Scientist: The target is a HEAT repeat domain-containing protein from Corallococcus, possibly just one domain of it, and the binder is a nanobody.

Target: MPRNKQEYGLNHADRVAEIERKFGRDQVEPVLAQLSQVSHPTDRLLGAIVFCAREGHVEEIAGLVSLANKDPTRLLNTATVKDERG

Starting nanobody: QVQLQESGGGLVQAGGSLRLSCTASGRIDSILAMGWFRQAPGKDREFVAAISLINDRTDNAGSVKGRFTISRDNAKNTVYLQMNSLKPEDTAVYYCAAGLGFRPRDESDVDYWGQGTQVTVSS

Structure prediction before any mutation:
Amino acid sequence: MPRNKQEYGLNHADRVAEIERKFGRDQVEPVLAQLSQVSHPTDRLLGAIVFCAREGHVEEIAGLVSLANKDPTRLLNTATVKDERG
Amino acid sequence: QVQLQESGGGLVQAGGSLRLSCTASGRIDSILAMGWFRQAPGKDREFVAAISLINDRTDNAGSVKGRFTISRDNAKNTVYLQMNSLKPEDTAVYYCAAGLGFRPRDESDVDYWGQGTQVTVSS
């Protein structure tokens, strides 16, 4: 199964920029606070959360954080399939 | 990447019951929700019911609430729509839907469609 780590496994600085791009500057701090609730954070998992939320739909982040804690493998599979679909 | 196969459609008299099934195959560990839409002749496709594959929360359209029940069998990757107290206005092609998001209530939120199964309710 192909995957592209560079598209959503961003480091912290690039992830902040992506949050701003998708949700707006005023949402950066709230989203980062929600991401801090991930039990076993990695750049890939945190990036998958931001990637899977639809542009302009910051309300989806909370459910994706919950999924990341409950079933991180499923979140990563979802992210992989979304990335493959383009 | 995900294929959906519906079954269980057919002809039934008003007041009767029918159970639709949809089995998912392929990359099923990527989908977060499944559900049903329907399209009557000359009408837009409309949401019927959905279930979260994460927490089993369900959502039903108002027009079918209390009559239709969505459920699933985790072991079989299958979602069911139990349709009771059927009315002629329930006549439609029923489409299985799956999404990479949590709640595919709108067609634009659906990532995968089945081919549809005809349900005809006679008076």
């Amino acid at each position: 199964m192909p995957r592209n780590k560079q598209e959503y496994g961003l480091n912290h600085a690039d992830r902040v920029a992506e949050i701003e791009r998708k949700f707006g500057r005023d949402q950066v701090e709230p989203v980062l606070a929600q991401l801090s609730q991930v039990s076993h954070p990695t750049d890939r998992l945190l990036g998958a959360i931001v990637f899977c939320a639809r542009e302009g739909h910051v309300e989806e982040i909370a459910g994706l954080v919950s999924l990341a804690n409950k079933d991180p493998t499923r979140l990563l599979n979802t992210a992989t399939v979304k990335d493959e679909r383009g | 990447q995900v294929q959906l196969q519906e079954s269980g459609g057919g002809l039934v008299q008003a007041g009767g019951s029918l159970r639709l099934s949809c089995t998912a195959s392929g990359r099923i560990d990527s989908i977060l929700a499944m559900g049903w839409f329907r399209q009557a002749p000359g009408k837009d496709r409309e949401f019927v019911a959905a279930i979260s594959l994460i927490n089993d929360r369900t959502d039903n359209a108002g027009s079918v609430k209390g009559r239709f029940t969505i459920s699933r069998d985790n072991a079989k990757n299958t979602v069911y729509l139990q349709m009771n107290s059927l009315k002629p206005e329930d006549t439609a092609v029923y489409y299985c839907a799956a999404g990479l998001g949590f709640r595919p209530r709108d067609e634009s939120d659906v990532d995968y469609w089945g081919q549809g199964t005809q349900v005809t309710v006679s008076s």

Numbering runs sequentially along each chain. How does the nanobody sit?

Colleague: Every structure and binding outcome here is computed, with nothing measured. The nanobody lies against a mostly helical surface. CDR1 reaches the target's Leu67 and the stretch from Arg74 to Glu84, CDR2 meets Leu67, Lys70 and Arg74, and CDR3 spans from Arg54 to Arg85. This design is the first baseline, and each variant is built on and compared with the best so far.

Scientist: What does Leu32Thr in CDR1 do?

Colleague: It scores far below the baseline. Leu32 rests against the target's Leu67, Arg74 and Thr78, while the threonine variant has no reliable pose. A shorter, more polar side chain probably leaves that patch poorly filled.

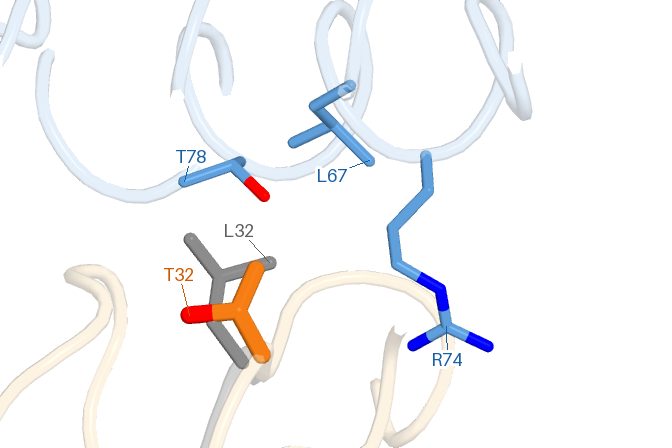
Leu32Thr beside target Leu67, Arg74 and Thr78, with the old side chain gray, the new one orange and target residues blue. These views use one predicted model apiece and draw its polar contacts as dashes; the text follows the consensus of the predictions, so the two can differ.

Scientist: And Ile54Leu in CDR2 with Asp109Glu in CDR3?

Colleague: Predicted binding is reduced. Leucine still touches the target's Leu67 and lies against Lys70, but loses isoleucine's Arg74 contact and backbone hydrogen bond to Lys70. Glu109 keeps the salt bridge to the target's Arg54 and adds packing there. The losses suggest CDR2 is responsible, though neither substitution appears alone.

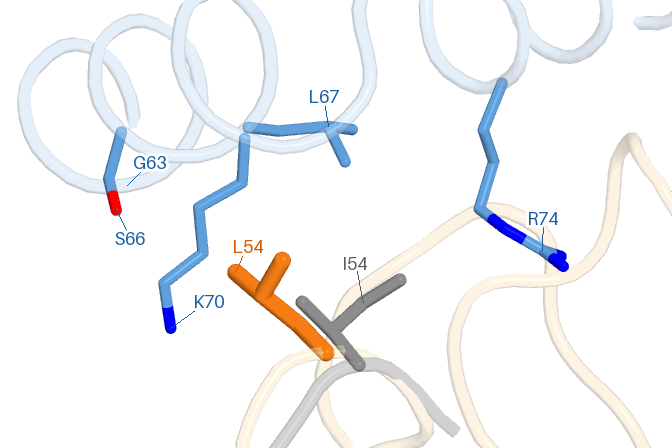
Ile54Leu with target Leu67, Lys70 and Arg74.

Scientist: What about Asp111Ser in CDR3?

Colleague: The modelled interaction gets weaker. Serine keeps the backbone hydrogen bond to the target's Arg85 but, being neutral, cannot form aspartate's salt bridge, which likely explains the drop.

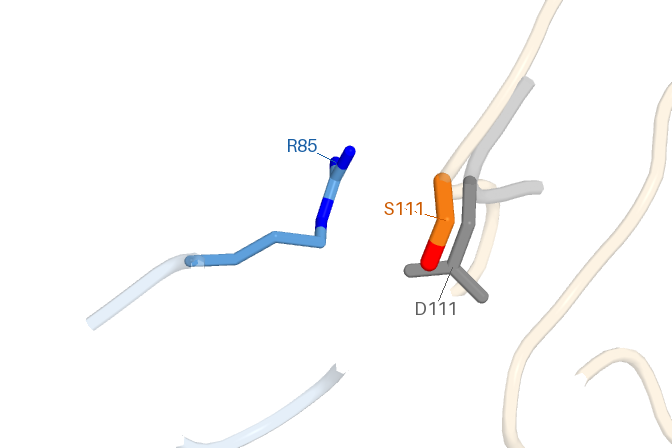
Asp111Ser with target Arg85.

Scientist: How does Ile28Val in CDR1 fare alongside Ser52Asn in CDR2?

Colleague: The pair scores above the baseline and is carried forward. Ile28 only grazes the target's Arg74, whereas Val28 makes a backbone hydrogen bond to it, perhaps because the smaller side chain lets the loop shift. Position 52 has no stable target contact either way. The credit cannot be divided.

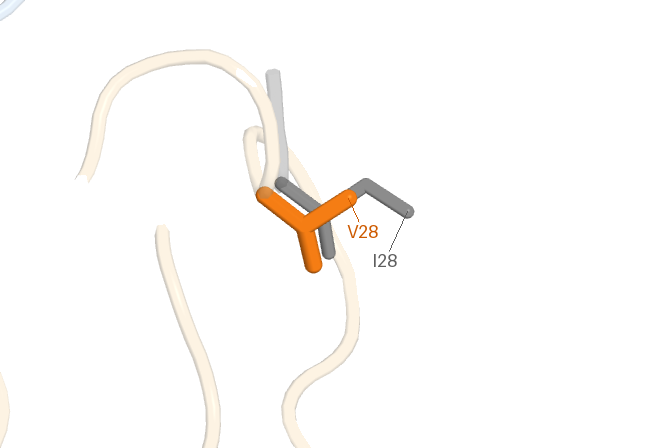
Ile28Val, with no target residue close enough to draw.

Scientist: What happens with Pro104Ile in CDR3?

Colleague: Predicted binding is improved, so this becomes the baseline. Neither residue consistently touches the target, and Val28 loses its hydrogen bond to the target's Arg74, so contacts don't explain the gain. Removing proline's backbone constraint might help the loop settle.

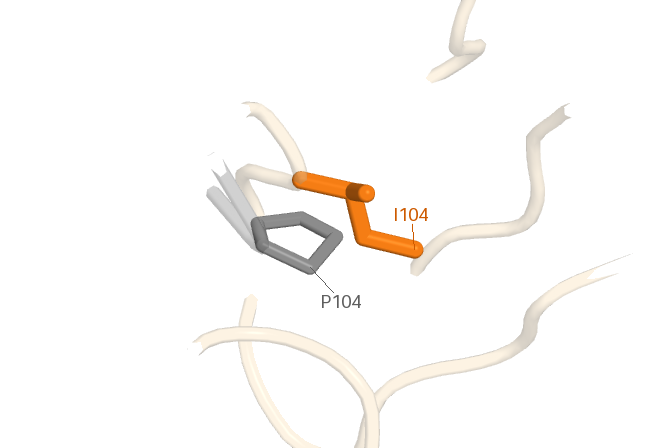
Pro104Ile, with no target residue within drawing range.

Scientist: And Leu32Phe in CDR1?

Colleague: It is strongly disfavored by the calculation. Leucine's fit against the target's Leu67, Arg74 and Thr78 gives way to an uncertain pose. Since both threonine and a larger hydrophobic ring fare badly, the site seems to select for size and shape.

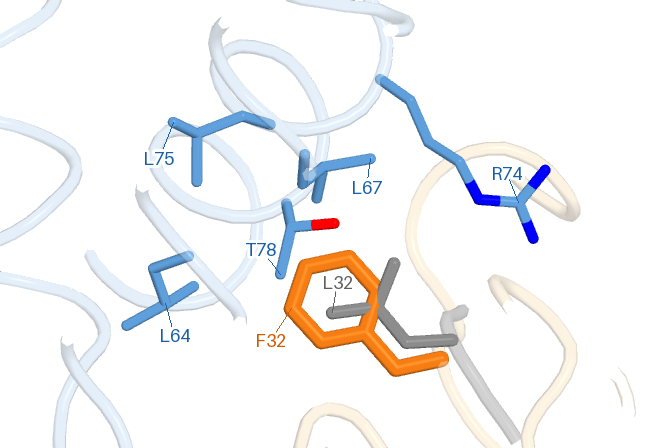
Leu32Phe among target Leu64, Leu67, Arg74, Leu75 and Thr78.

Scientist: What does Leu100Arg in CDR3 do?

Colleague: The modelled interaction gets much weaker. Leu100 nestles against the target's Thr78, Val81 and Lys82, but with arginine the nanobody cannot be placed reliably. A positive charge plausibly suits neither the nonpolar contact nor the nearby Lys82 and Arg85.

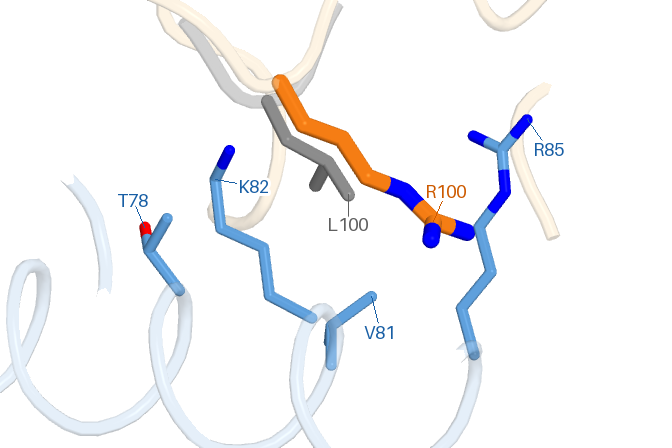
Leu100Arg with target Thr78, Val81, Lys82 and Arg85.

Scientist: How about Leu53Pro with Ile54Val, both in CDR2?

Colleague: Predicted binding is sharply reduced. Proline gives up Leu53's faint contact with the target's Arg74. Valine keeps the Leu67 contact and the backbone hydrogen bond to Lys70, but no longer packs against Lys70 or Arg74. The binder's Phe102 also leaves Leu67, although Val28 regains its hydrogen bond. Valine's shorter reach, a loop distorted by proline, or both could be responsible.

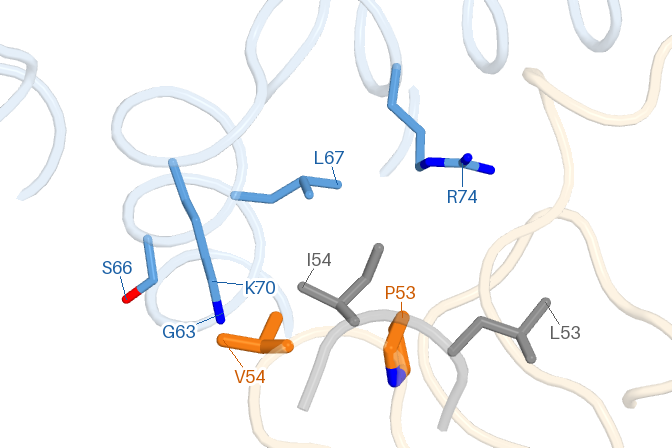
Ile54Val and Leu53Pro near target Leu67, Lys70 and Arg74.

Scientist: And Ser30His with Leu32Gln in CDR1?

Colleague: That variant scores well below the baseline. Ser30 touches the target's Val81 and makes a backbone hydrogen bond to Thr78, next to Leu32's patch, but the new pair yields no dependable pose. Given the other substitutions at 32, polar glutamine could be enough, leaving histidine's share unknown.

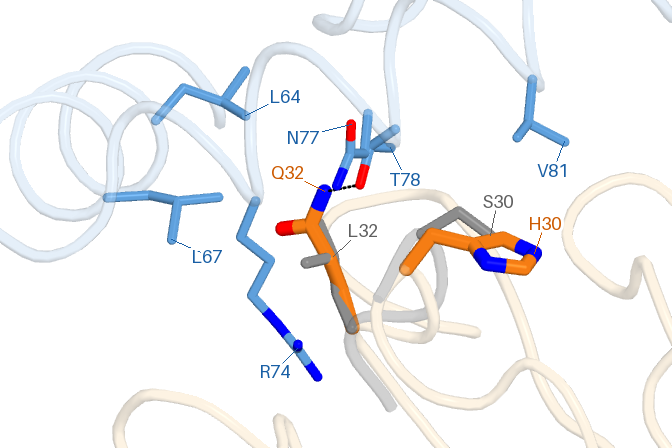
Ser30His and Leu32Gln with target Leu67, Arg74, Thr78 and Val81.

Scientist: What comes of Arg27Asn in CDR1 with Phe102Ser in CDR3?

Colleague: The calculation heavily disfavors them. Position 27 trades packing on the target's Val81 and a salt bridge to Glu84 for a hydrogen bond to Asn77. Phe102 covers the target's Gly63, Leu64 and Leu67, whereas serine merely brushes Glu60. The binder's Leu32 and Ile54 both lose Arg74, and Ile54 drops its Lys70 hydrogen bond while picking up Gly63. The interface seems to shift, and either substitution could contribute.

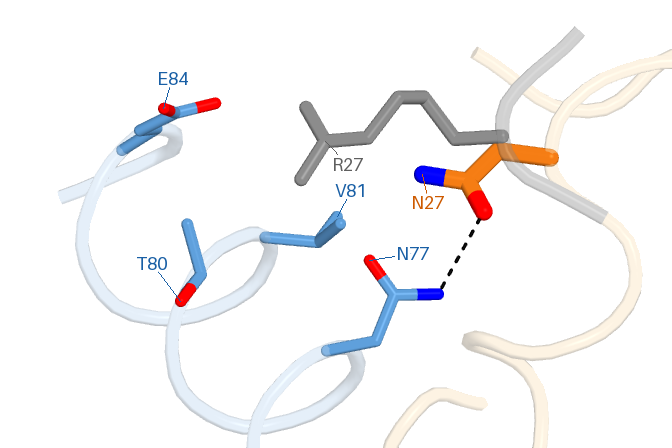
Arg27Asn with target Asn77, Val81 and Glu84.

Scientist: What about Ser30Val in CDR1?

Colleague: Predicted binding is reduced. Valine keeps serine's backbone hydrogen bond and Val81 contact, and adds packing on the target's Asn77 and Thr78. However, the binder's Arg27 loses Val81 and Leu32 loses Arg74. Extra bulk here may push neighbors out of place.

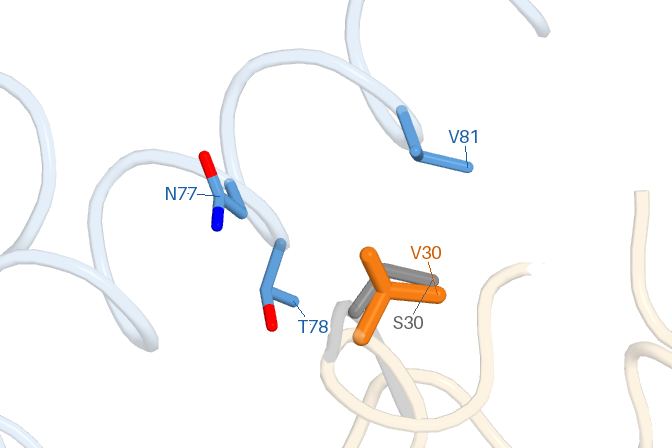
Ser30Val with target Asn77, Thr78 and Val81.

Scientist: And Asp29Leu with Ser30Gln, in the same loop?

Colleague: The modelled interaction becomes far weaker. In the baseline, Asp29 lies against the target's Asn77 and Ser30 against Thr78 and Val81, while this variant has no trustworthy pose. Glutamine may crowd the helix, or leucine may suit polar Asn77 poorly.

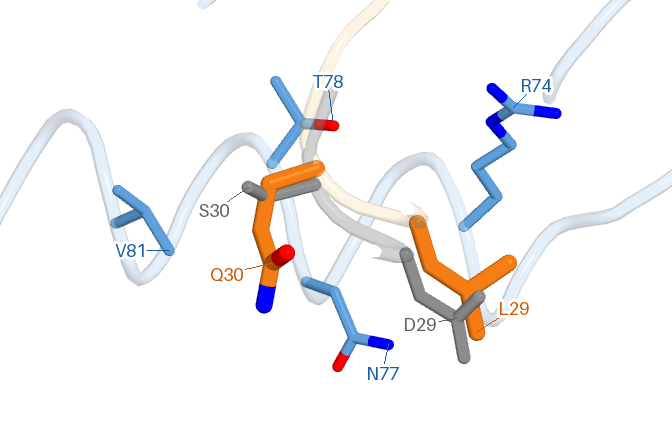
Ser30Gln and Asp29Leu near target Asn77, Thr78 and Val81.

Scientist: How do Arg27Leu and Ser30Arg in CDR1 fare?

Colleague: They score far below the baseline, and the pose is uncertain. Leucine cannot replace Arg27's salt bridge to the target's Glu84, and arginine is probably too large for serine's place beside Thr78 and Val81. Their effects cannot be separated.

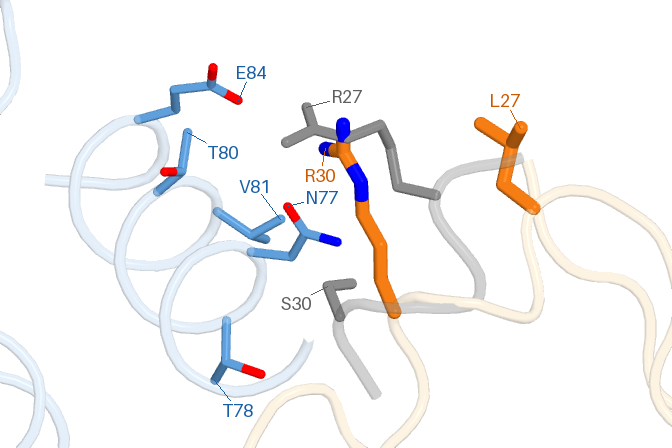
Ser30Arg and Arg27Leu with target Thr78, Val81 and Glu84.

Scientist: What does Tyr112Lys in CDR3 do?

Colleague: It is disfavored by the calculation. Tyrosine lies against the target's Arg85, while lysine makes no lasting target contact. An aromatic ring is a good partner for arginine, which another positive charge would tend to avoid.

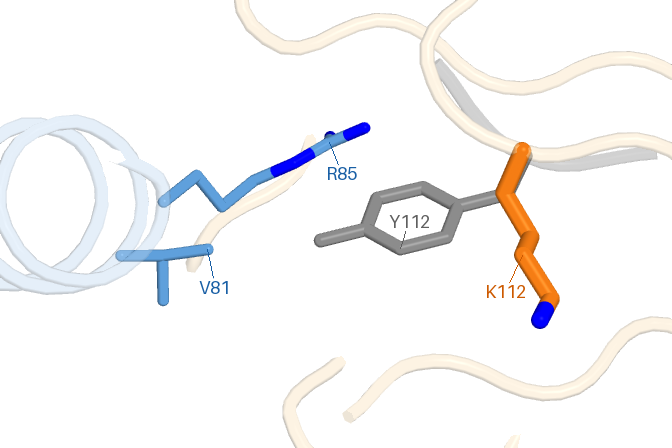
Tyr112Lys with target Val81 and Arg85.

Scientist: And Ile31Phe in CDR1?

Colleague: It scores below the baseline. The backbone hydrogen bond to the target's Arg74 persists, and the binder's Ser30 even gains contact with Asn77, so the contacts leave this drop unexplained.

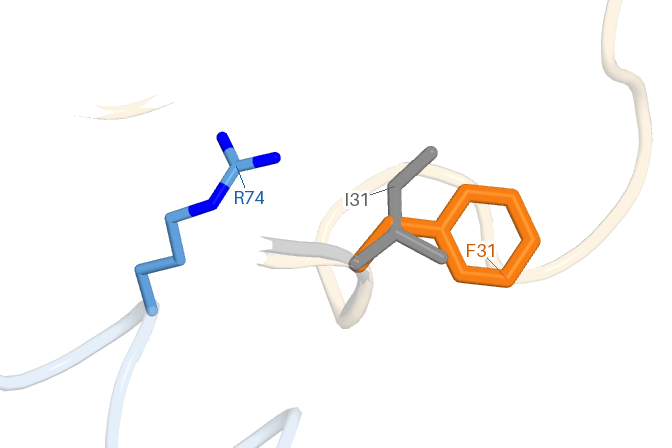
Ile31Phe with target Arg74.

Scientist: What about Gly101Arg in CDR3?

Colleague: The modelled interaction gets stronger, making this the baseline. Glycine has no regular target contact, whereas arginine packs against the target's Arg54, despite their like charges. Arginines can stack, and the binder's Asp109 or the target's Glu60 might offset the repulsion. Replacing glycine could also stiffen the loop.

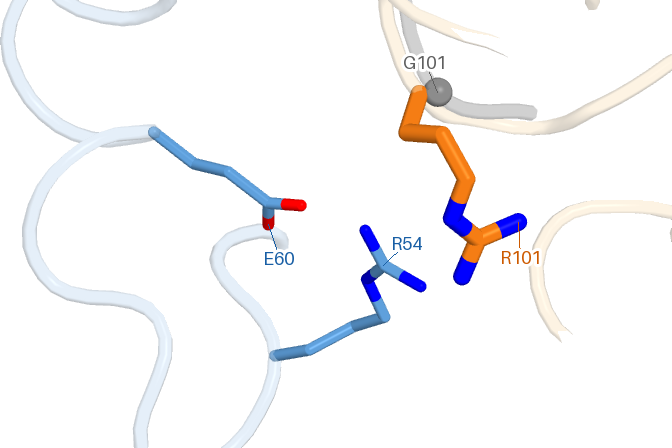
Gly101Arg with target Arg54 and Glu60.

Scientist: And Asp111Glu in CDR3?

Colleague: Predicted binding is greatly reduced. Glutamate keeps the salt bridge to the target's Arg85 and packs against it, but the backbone hydrogen bond disappears. Together with the serine variant, this suggests that aspartate supplies both the charge and the short reach needed here.

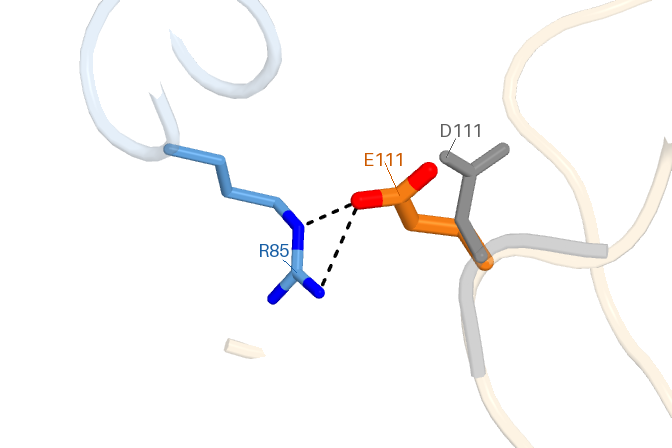
Asp111Glu with target Arg85.

Scientist: Which design comes out best overall?

Colleague: The one carrying Ile28Val, Ser52Asn, Pro104Ile and Gly101Arg. It scores far above the start, with a confidently predicted interface.

Final nanobody: QVQLQESGGGLVQAGGSLRLSCTASGRVDSILAMGWFRQAPGKDREFVAAINLINDRTDNAGSVKGRFTISRDNAKNTVYLQMNSLKPEDTAVYYCAAGLRFRIRDESDVDYWGQGTQVTVSS

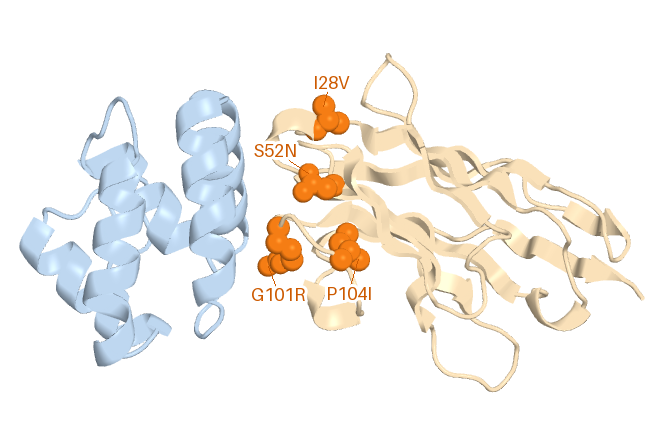
The whole final complex, with the target pale blue, the binder pale orange and side chains that differ from the start as orange spheres.

Scientist: So what does this target want from a binder?

Colleague: The predictions favor a closely fitted hydrophobic center: binder Leu32 against the target's Arg74 and Thr78, and Leu100 against Thr78, Val81 and Lys82. Ile54 and Phe102 cover the target's Leu67, though their support comes only from paired substitutions. Small serine is preferred at binder position 30, and isoleucine over phenylalanine at 31.

Around that center, the models pair the target's Arg85 with binder Asp111 and aromatic Tyr112, its Arg54 with Asp109 and Arg101, and its Glu84 with Arg27. The predicted gains come from positions that start with little or no target contact, so those are promising places to explore. The predictions argue against resizing Leu32 or making it polar, adding bulk at 30, putting positive charge at 100 or 112, and lengthening or neutralizing Asp111.